Interviewer: Two sequences first. The target is a thioesterase domain-containing protein from bacteria, possibly one domain of a longer protein, and the binder is a 67-residue minibinder.

Target: MPSEYKLRRRVQFYETDVAGIVHFSWFFRYMEEAEHALWREAGLSIHPPESDIGWPRVAASCDFHGALRFEDEFDVSIRVEAVTRKTIRYACLLTRGDTKIATGSLTIACVRKRPNQSMESIEIPADIAARFQVSSHE

Starting binder: RRLIRLEIRRIPLKPGSDNPADIRYDVVIEFDSNGNGEPDPDDTEFHVLTLAELIALMDRLAAEQAQ

Predicted starting complex, target first:
């Protein structure tokens, strides 16, 4: 499945609040970790040195269904849900065993970075777009 | 109330601009206020924020949920 990846994590103490429950902002970071791992699986780095292409995050969402606690082991499943001319959108699912913990979405846009100029929205280079397949399954 | 959904969209006020003054964040926050697992529409928050205001909102929300 070149268009999807499953990342295994264990909750660290610094990710939790005083009640030992993962702070909600970490869910977005877990999804981003899975995104970066999906890019590595496709043979790419999302932020290679000296690249003039950038991938700003333009949208993110998370639905929170259950809690994660210190030492919980959980999976972050990420799949490419859509690739447009200029954007990539992912669907994410966080599970602890068979328990649904969260669902989420991330969207990035392709830009050209330029010295001393605003970033320019561009089409995704064909060689990058070819590395990802859209998964129609949830 | 318990946070059940957070959505953030980056909105450029000017096409192609990365000037912070031209960027807003459209935020939707849904809460379960009754313990039934469903969003309570009376507690849903909608915001259009600068980056500084978004950071402040995230801090406020984190403090609230740590209760």
């Amino acid at each position: 499945m070149p268009s999807e990846y499953k990342l295994r994590r264990r909750v660290q103490f610094y990710e939790t609040d005083v009640a030992g429950i993962v702070h909600f902002s970490w869910f977005f970071r877990y999804m981003e970790e899975a995104e970066h791992a999906l890019w590595r699986e496709a043979g790419l780095s999302i932020h290679p040195p000296e690249s003039d292409i950038g991938w700003p995050r333009v949208a993110a969402s998370c639905d929170f269904h259950g809690a994660l606690r210190f030492e919980d082991e959980f999976d972050v499943s990420i799949r490419v849900e859509a690739v447009t001319r200029k954007t990539i959108r992912y669907a994410c699912l966080l599970t602890r065993g068979d328990t649904k913990i969260a669902t989420g979405s991330l969207t990035i846009a392709c830009v050209r970075k330029r010295p001393n100029q605003s970033m320019e929205s561009i089409e995704i280079p064909a060689d990058i777009a070819a590395r990802f397949q859209v998964s129609s399954h949830e | 109330r318990r946070l059940i959904r957070l959505e953030i969209r980056r909105i450029p006020l000017k096409p192609g601009s990365d000037n912070p003054a031209d960027i807003r964040y459209d935020v939707v926050i849904e809460f379960d206020s009754n313990g039934n697992g469903e969003p309570d529409p009376d507690d849903t928050e909608f915001h259009v924020l600068t980056l500084a205001e978004l950071i402040a909102l995230m801090d406020r929300l984190a403090a609230e949920q740590a209760q």

Where do they meet?

Designer: Mostly along the binder's first strand, which pairs with a target strand running from Arg57 to Phe64. Binder residues Ile4, Leu6, Ile8 and Arg10 make backbone hydrogen bonds to the target's Phe64, Cys62, Ala60 and Val58. Leu3 and Leu6 also press against the target's Phe24, and Arg5 forms a salt bridge with its Asp63. The binder's helix adds Met58 and Leu61 against Phe24, while a binder loop reaches the target's Met119. All of this is computed, not measured: a structure prediction model supplies the poses, and its scoring of the interface decides how each mutation is judged.

Interviewer: The first step is D18L, in that binder loop. Does the D18L variant hold on to the target more tightly?

Designer: Seemingly yes; predicted binding plainly improves, and D18L joins the running best. Asp18 rests on the target's Met119 alone, whereas Leu18 covers Gln117, Ser118 and Met119. A likely reason is that a nonpolar side chain suits Met119 better than a charged one.

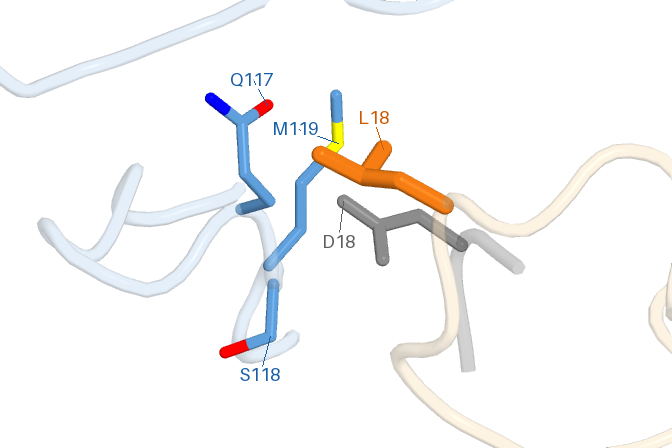
Close-up of D18L, with the old side chain in gray, the new one in orange and the target's Gln117, Ser118 and Met119 in blue. Here and below, any dashes link polar atoms that lie close in one sampled model; a bond that most other predictions lack is treated as absent in the text.

Interviewer: Now four mutations together on the first strand: R2L + L3K + E7N + R9D. Would you keep this variant or drop it?

Designer: Drop it; predicted binding suffers badly. In the running best, Leu3 packs against the target's Phe24 and Phe64, Glu7 lies on Ser61, and Arg2 and Arg9 make only light contact. The variant has no reliably predicted placement, so its new contacts can't be read. Putting a charged lysine where leucine meets two aromatic rings may contribute, but the step can't separate the four.

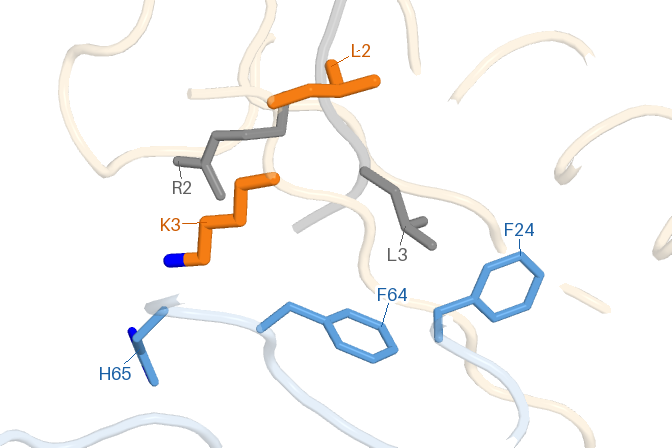
Close-up of L3K and R2L, with the variant laid onto the earlier design's pose and the target's Phe24, Phe64 and His65 drawn.

Interviewer: Then position 3 by itself, with L3A. Does L3A make this binder a weaker binder of the target?

Designer: Yes, weaker by prediction, and plainly so; the running best stands. Leu3 packs on the target's Phe24 and Phe64, while Ala3 only grazes Phe64. Alanine is still nonpolar, so the probable problem is size: it is too small to fill the space beside those rings.

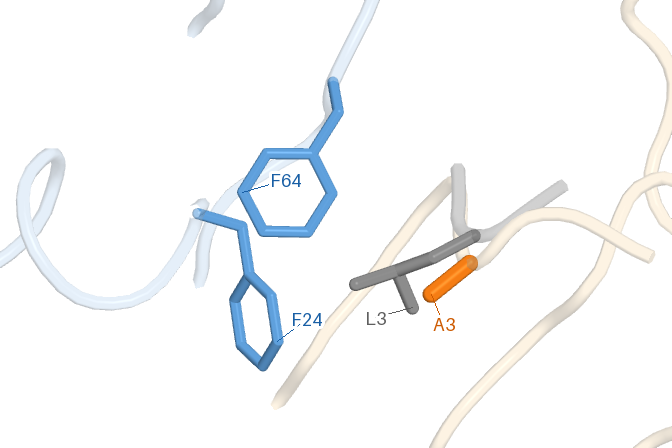
Close-up of L3A, with the target's Phe24 and Phe64 drawn.

Interviewer: Further along the same strand comes I8N. Does the I8N variant hold on to the target more tightly?

Designer: Seemingly not; its predicted grip loosens drastically, and the mutation is not carried forward. Ile8 shares a backbone hydrogen bond with the target's Ala60. With Asn8, the model no longer settles on a dependable pose, so that bond can't be assumed to survive. The polar side chain probably suits this place in the strand poorly, though the contacts alone don't prove it.

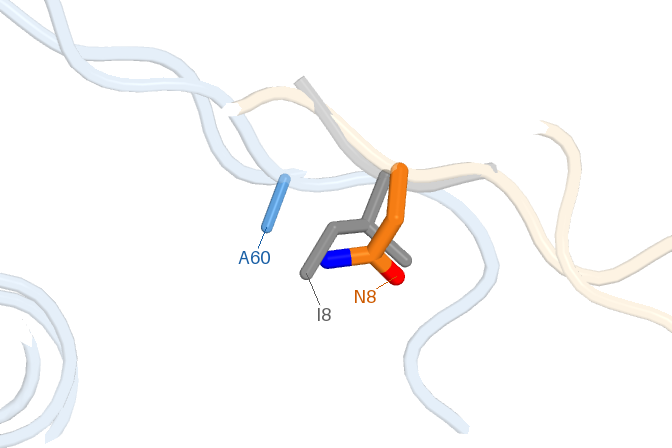
Close-up of I8N, with the variant laid onto the earlier design's pose and the target's Ala60 drawn.

Interviewer: The same position also gets an aromatic residue, I8Y. Would you keep the I8Y variant or drop it?

Designer: Either way; predicted binding doesn't shift, so the running best keeps Ile8 for now. Tyr8 retains the backbone hydrogen bond to the target's Ala60 and adds packing on Ala60 and Phe28. On the binder's helix, Met58 now meets Phe28 and Ala62 meets Phe24. The larger aromatic ring plausibly explains the extra contact at position 8, but the contacts don't say why it brings no net gain.

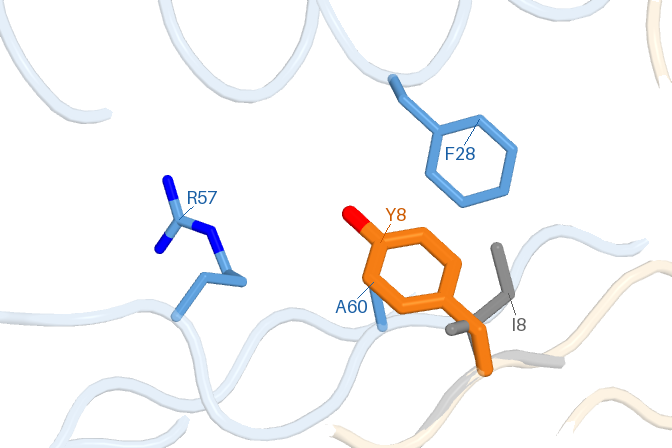
Close-up of I8Y, with the target's Phe28, Arg57 and Ala60 drawn.

Interviewer: Back in the loop, L18I swaps one nonpolar side chain for another. Does L18I make this binder a weaker binder of the target?

Designer: No, predicted binding is essentially unchanged, and Leu18 stays in the running best. Ile18 keeps the target's Gln117 and Met119 but gives up Ser118. The two side chains are alike in size and polarity, which probably explains the tie.

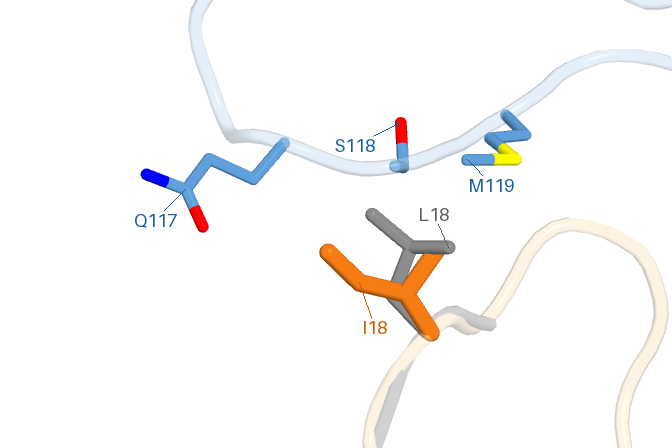
Close-up of L18I, with the target's Gln117, Ser118 and Met119 drawn.

Interviewer: Now I8Y returns with company: I8Y + F46R + D59E + A62E. Position 46 is on another strand of the binder, 59 and 62 on its helix. Does this variant hold on to the target more tightly?

Designer: Seemingly yes; predicted binding plainly improves, and all four mutations enter the running best. Tyr8 again packs on the target's Phe28 and Ala60 and keeps its backbone bond to Ala60. Ala62 only skims Phe24, but Glu62 packs on His23 and Phe24 and hydrogen-bonds to Ser25. Positions 46 and 59 have no steady target contact before or after. Glutamate's longer, polar side chain may help, but no variant isolates it, so the credit stays shared.

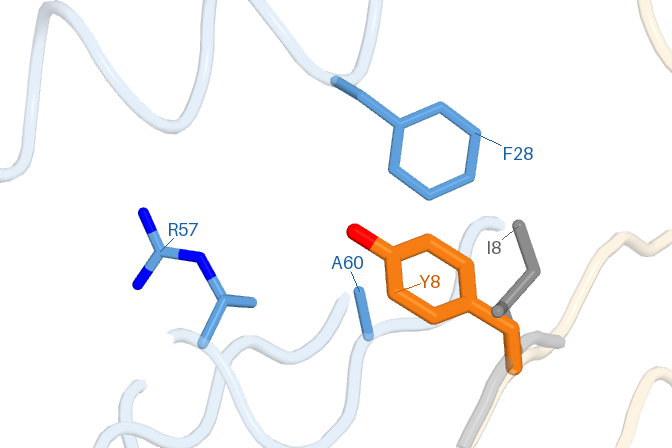
Close-up of I8Y from the four-mutation variant, with the target's Phe28, Arg57 and Ala60 drawn.

Interviewer: Next is P12L, at the end of the first strand. Would you keep the P12L variant or drop it?

Designer: Keep it; predicted binding plainly improves, and Leu12 joins the running best. Yet neither Pro12 nor Leu12 steadily touches the target. Elsewhere, Leu18 gains the target's Glu120 but loses Gln117, Leu6 loses Phe64, and Gly16 loses a backbone hydrogen bond with Met119. That is more lost than gained, so the contacts don't explain the improvement.

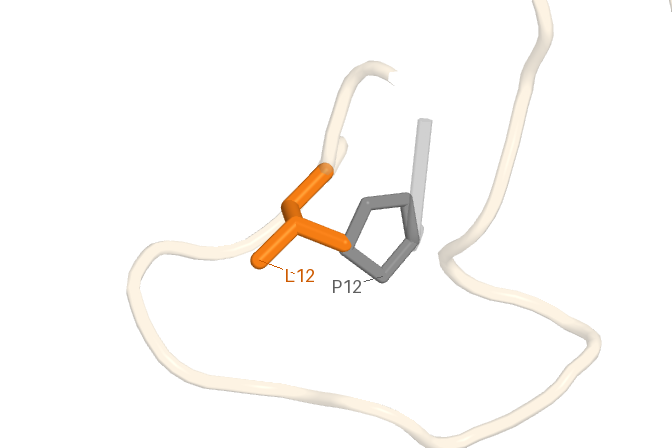
Close-up of P12L, with no target residue near enough to be drawn.

Interviewer: N19D places a negative charge right after Leu18. Does N19D make this binder a weaker binder of the target?

Designer: No, predicted binding is about the same, so Asn19 remains. Neither Asn19 nor Asp19 has steady contact with the target. That distance plausibly explains why the added charge matters so little.

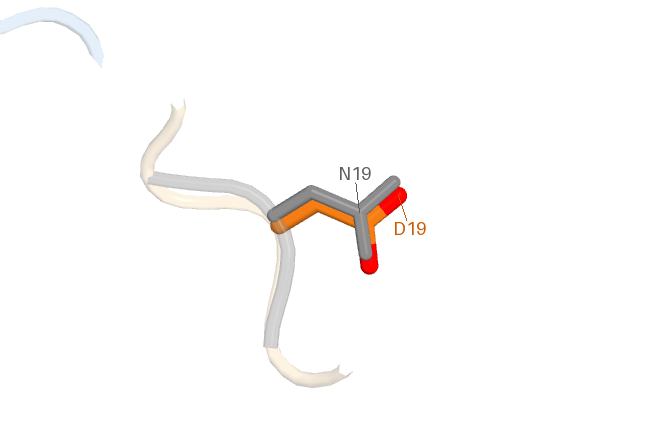
Close-up of N19D, with no target residue near enough to be drawn.

Interviewer: I55H is on the binder's helix. Does the I55H variant hold on to the target more tightly?

Designer: Seemingly yes; predicted binding plainly improves, and His55 enters the running best. Position 55 itself has no steady target contact with either residue. The visible change is at the binder's far end, where the backbone of Gln67 gains a hydrogen bond to the target's Asp17. That may contribute, but the contacts don't show how histidine would bring it about.

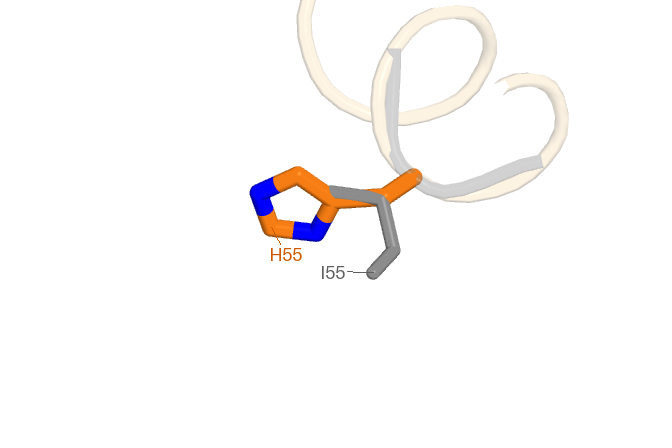
Close-up of I55H, with no target residue near enough to be drawn.

Interviewer: With Tyr8 now in the running best, Y8V trims it to a small nonpolar side chain. Would you keep the Y8V variant or drop it?

Designer: Drop it; predicted binding plainly suffers. Val8 keeps the backbone hydrogen bond to the target's Ala60 but loses the packing on it. Nearby, the binder's Arg9 no longer packs on Ala59, nor Met58 on Phe28. Valine's smaller size is a likely factor, although isoleucine and tyrosine score alike in the earlier background, so an aromatic ring isn't clearly essential.

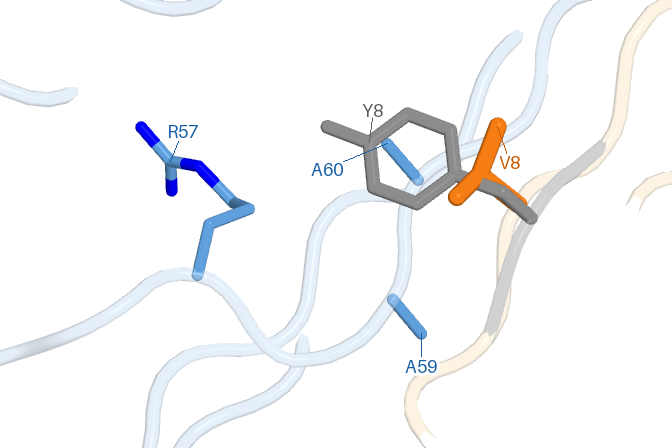
Close-up of Y8V, with the target's Arg57, Ala59 and Ala60 drawn.

Interviewer: L18N brings a polar side chain back to the loop. Does L18N make this binder a weaker binder of the target?

Designer: Yes, plainly weaker by prediction, so Leu18 stays. In the running best it packs on the target's Met119, Glu120 and Ser121; Asn18 has only faint contact with Ser118, Met119 and Glu120. Met58 picks up Ser25, but Gln67 loses its bond to Asp17. Asparagine's polarity is probably a poor match for Met119.

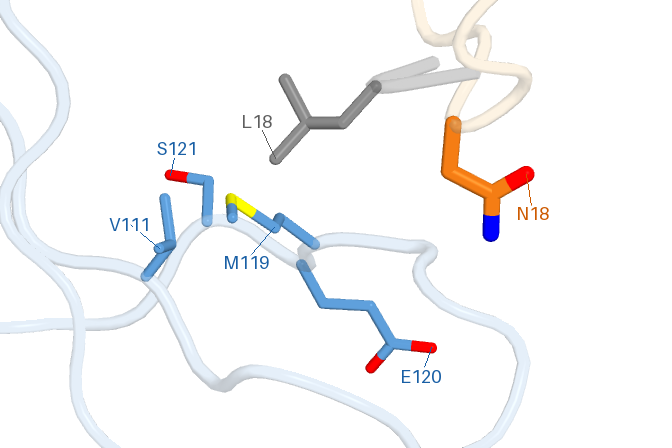
Close-up of L18N, with the target's Val111, Met119, Glu120 and Ser121 drawn.

Interviewer: L6I is a subtle change in the middle of the strand interface. Does the L6I variant hold on to the target more tightly?

Designer: Seemingly not; its predicted grip plainly loosens, and Leu6 is retained. Ile6 still packs on the target's Phe24 and Phe28, keeps the backbone bond to Cys62, and even adds Phe64. The one listed loss is distant: Gln67's hydrogen bond to Asp17. The contacts at position 6 therefore don't explain the result.

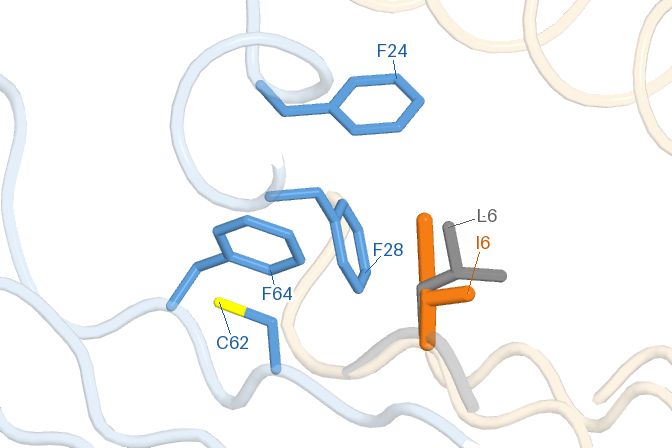
Close-up of L6I, with the target's Phe24, Phe28, Cys62 and Phe64 drawn.

Interviewer: Position 18 comes up again with L18T. Would you keep the L18T variant or drop it?

Designer: Drop it; predicted binding plainly suffers. Leu18's packing on the target's Met119, Glu120 and Ser121 shrinks to a light touch on Ser118 and Met119. Met58 gains Ser25, while Gln67 again loses Asp17. Threonine is smaller and more polar than leucine, which probably leaves Met119 poorly covered.

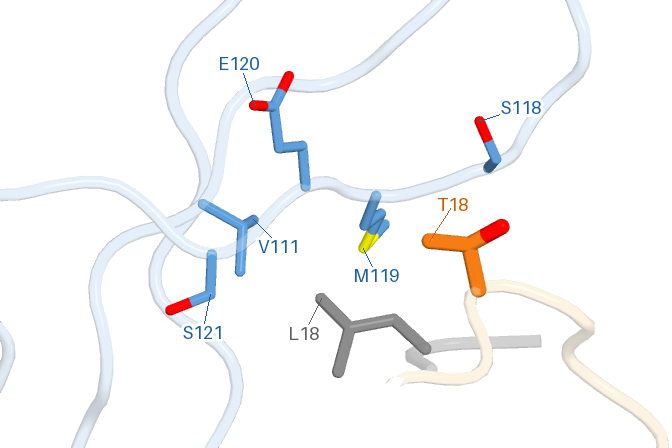
Close-up of L18T, with the target's Val111, Ser118, Met119, Glu120 and Ser121 drawn.

Interviewer: I4K puts a positive charge on the first strand. Does I4K make this binder a weaker binder of the target?

Designer: Yes, plainly weaker by prediction, so Ile4 stays. Lys4 keeps the backbone hydrogen bond with the target's Phe64, and its side chain adds another to Phe64's backbone. Gln67's bond to Asp17 disappears. An extra local bond evidently doesn't guarantee a better score; the charge may be unwelcome here, but the contacts don't settle it.

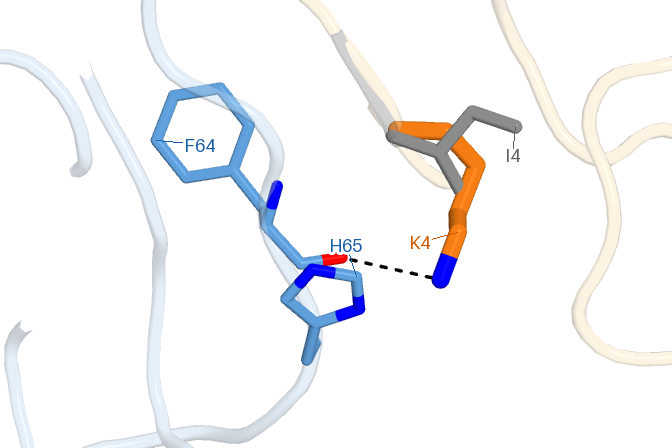
Close-up of I4K, with the target's Phe64 and His65 drawn.

Interviewer: Another group of four: I4L + L6Q + R9N + E62H. Does this variant hold on to the target more tightly?

Designer: Seemingly not; its predicted grip loosens drastically, and none of the four is carried forward. In the running best, Ile4 and Leu6 bond to the target strand, Leu6 also packs on Phe24 and Phe28, Arg9 lies on Ala59, and Glu62 engages His23, Phe24 and Ser25. The variant's placement is too uncertain to read. Polar glutamine facing two phenylalanines is a plausible weakness, but the blame can't be divided.

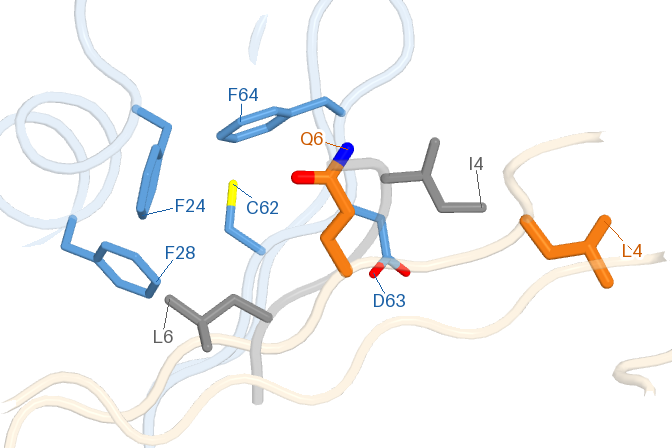
Close-up of L6Q and I4L, with the target's Phe24, Phe28, Cys62, Asp63 and Phe64 drawn.

Interviewer: R9A tests the arginine alone. Would you keep the R9A variant or drop it?

Designer: Drop it; predicted binding plainly suffers. Arg9 packs on the target's Ala59, but Ala9 merely brushes Val58 and Ala59. Leu6 gains Phe64 and Met58 gains Ser25, while Gln67 loses Asp17. The shorter side chain probably gives up useful coverage.

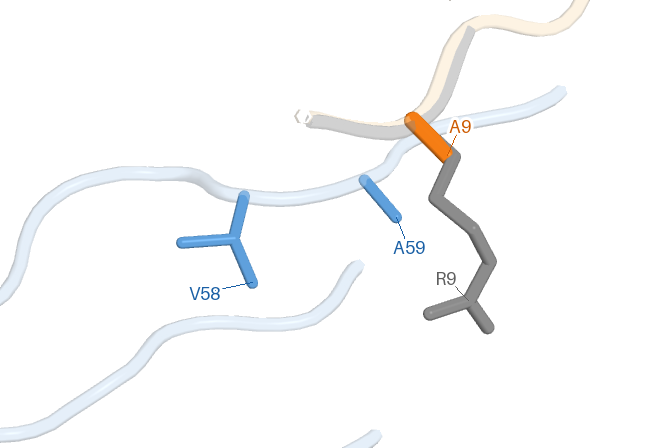
Close-up of R9A, with the target's Val58 and Ala59 drawn.

Interviewer: And L6Y, an aromatic residue at position 6. Does L6Y make this binder a weaker binder of the target?

Designer: Yes, plainly weaker by prediction, and Leu6 stays. Tyr6 keeps the target's Phe24, Phe28 and the Cys62 backbone bond, and adds Phe64. Around it, Met58 trades Phe28 for Ser25, Ala66 gains Asp17, and Gln67 loses its bond to Asp17. Tyrosine's bulk may disturb the surroundings, but the contacts don't give a clear cause.

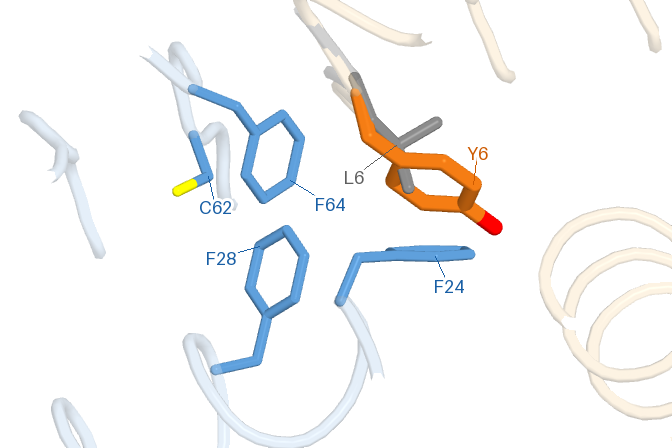
Close-up of L6Y, with the target's Phe24, Phe28, Cys62 and Phe64 drawn.

Interviewer: That was the last step. Which design comes out on top?

Designer: The running best after I55H. It carries D18L + I8Y + F46R + D59E + A62E + P12L + I55H, and its predicted binding is far better than the start's.

Final binder: RRLIRLEYRRILLKPGSLNPADIRYDVVIEFDSNGNGEPDPDDTERHVLTLAELHALMERLEAEQAQ

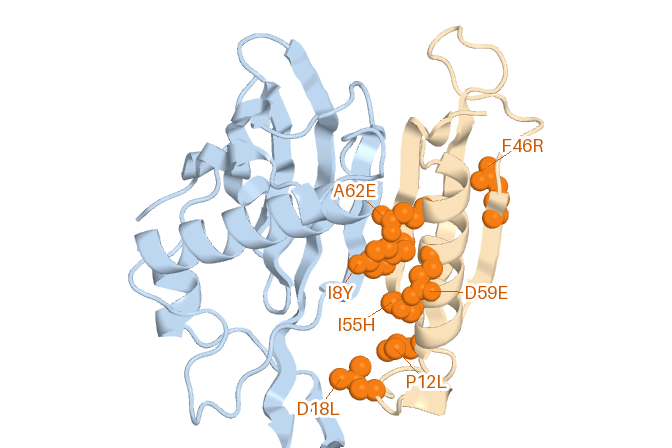
The whole final complex, with the target in pale blue, the binder in pale orange and the side chains that differ from the start as orange spheres.

Interviewer: So what does this target want from a binder?

Designer: The predictions favor a first strand that pairs with the target's Val58 to Phe64 and sets nonpolar side chains against its phenylalanines. At position 3, leucine beats the smaller alanine. At position 6, leucine beats both isoleucine and tyrosine, even though those two keep its contacts, so touching the right residues isn't enough. Position 4 favors isoleucine over lysine.

At position 8, isoleucine and tyrosine tie in one background; valine loses to tyrosine in a later one, and asparagine does badly. Arginine at 9 is favored over alanine. Arg5, opposite the target's Asp63, looks sensible for its charge, but no mutation tests it.

In the loop, position 18 calls for a larger nonpolar side chain near the target's Met119: leucine and isoleucine score alike, while aspartate, asparagine and threonine each fall short of leucine. On the helix, Glu62 is promising beside His23, Phe24 and Ser25, but its value is never isolated.

What to avoid, then, is shrinking Leu3 or Arg9, placing small polar residues at 8 or 18, or changing several strand positions at once; both groups that do so fare very badly, without revealing which mutation is at fault. And positions away from the interface deserve attention too: P12L and I55H improve the prediction without steady target contact of their own.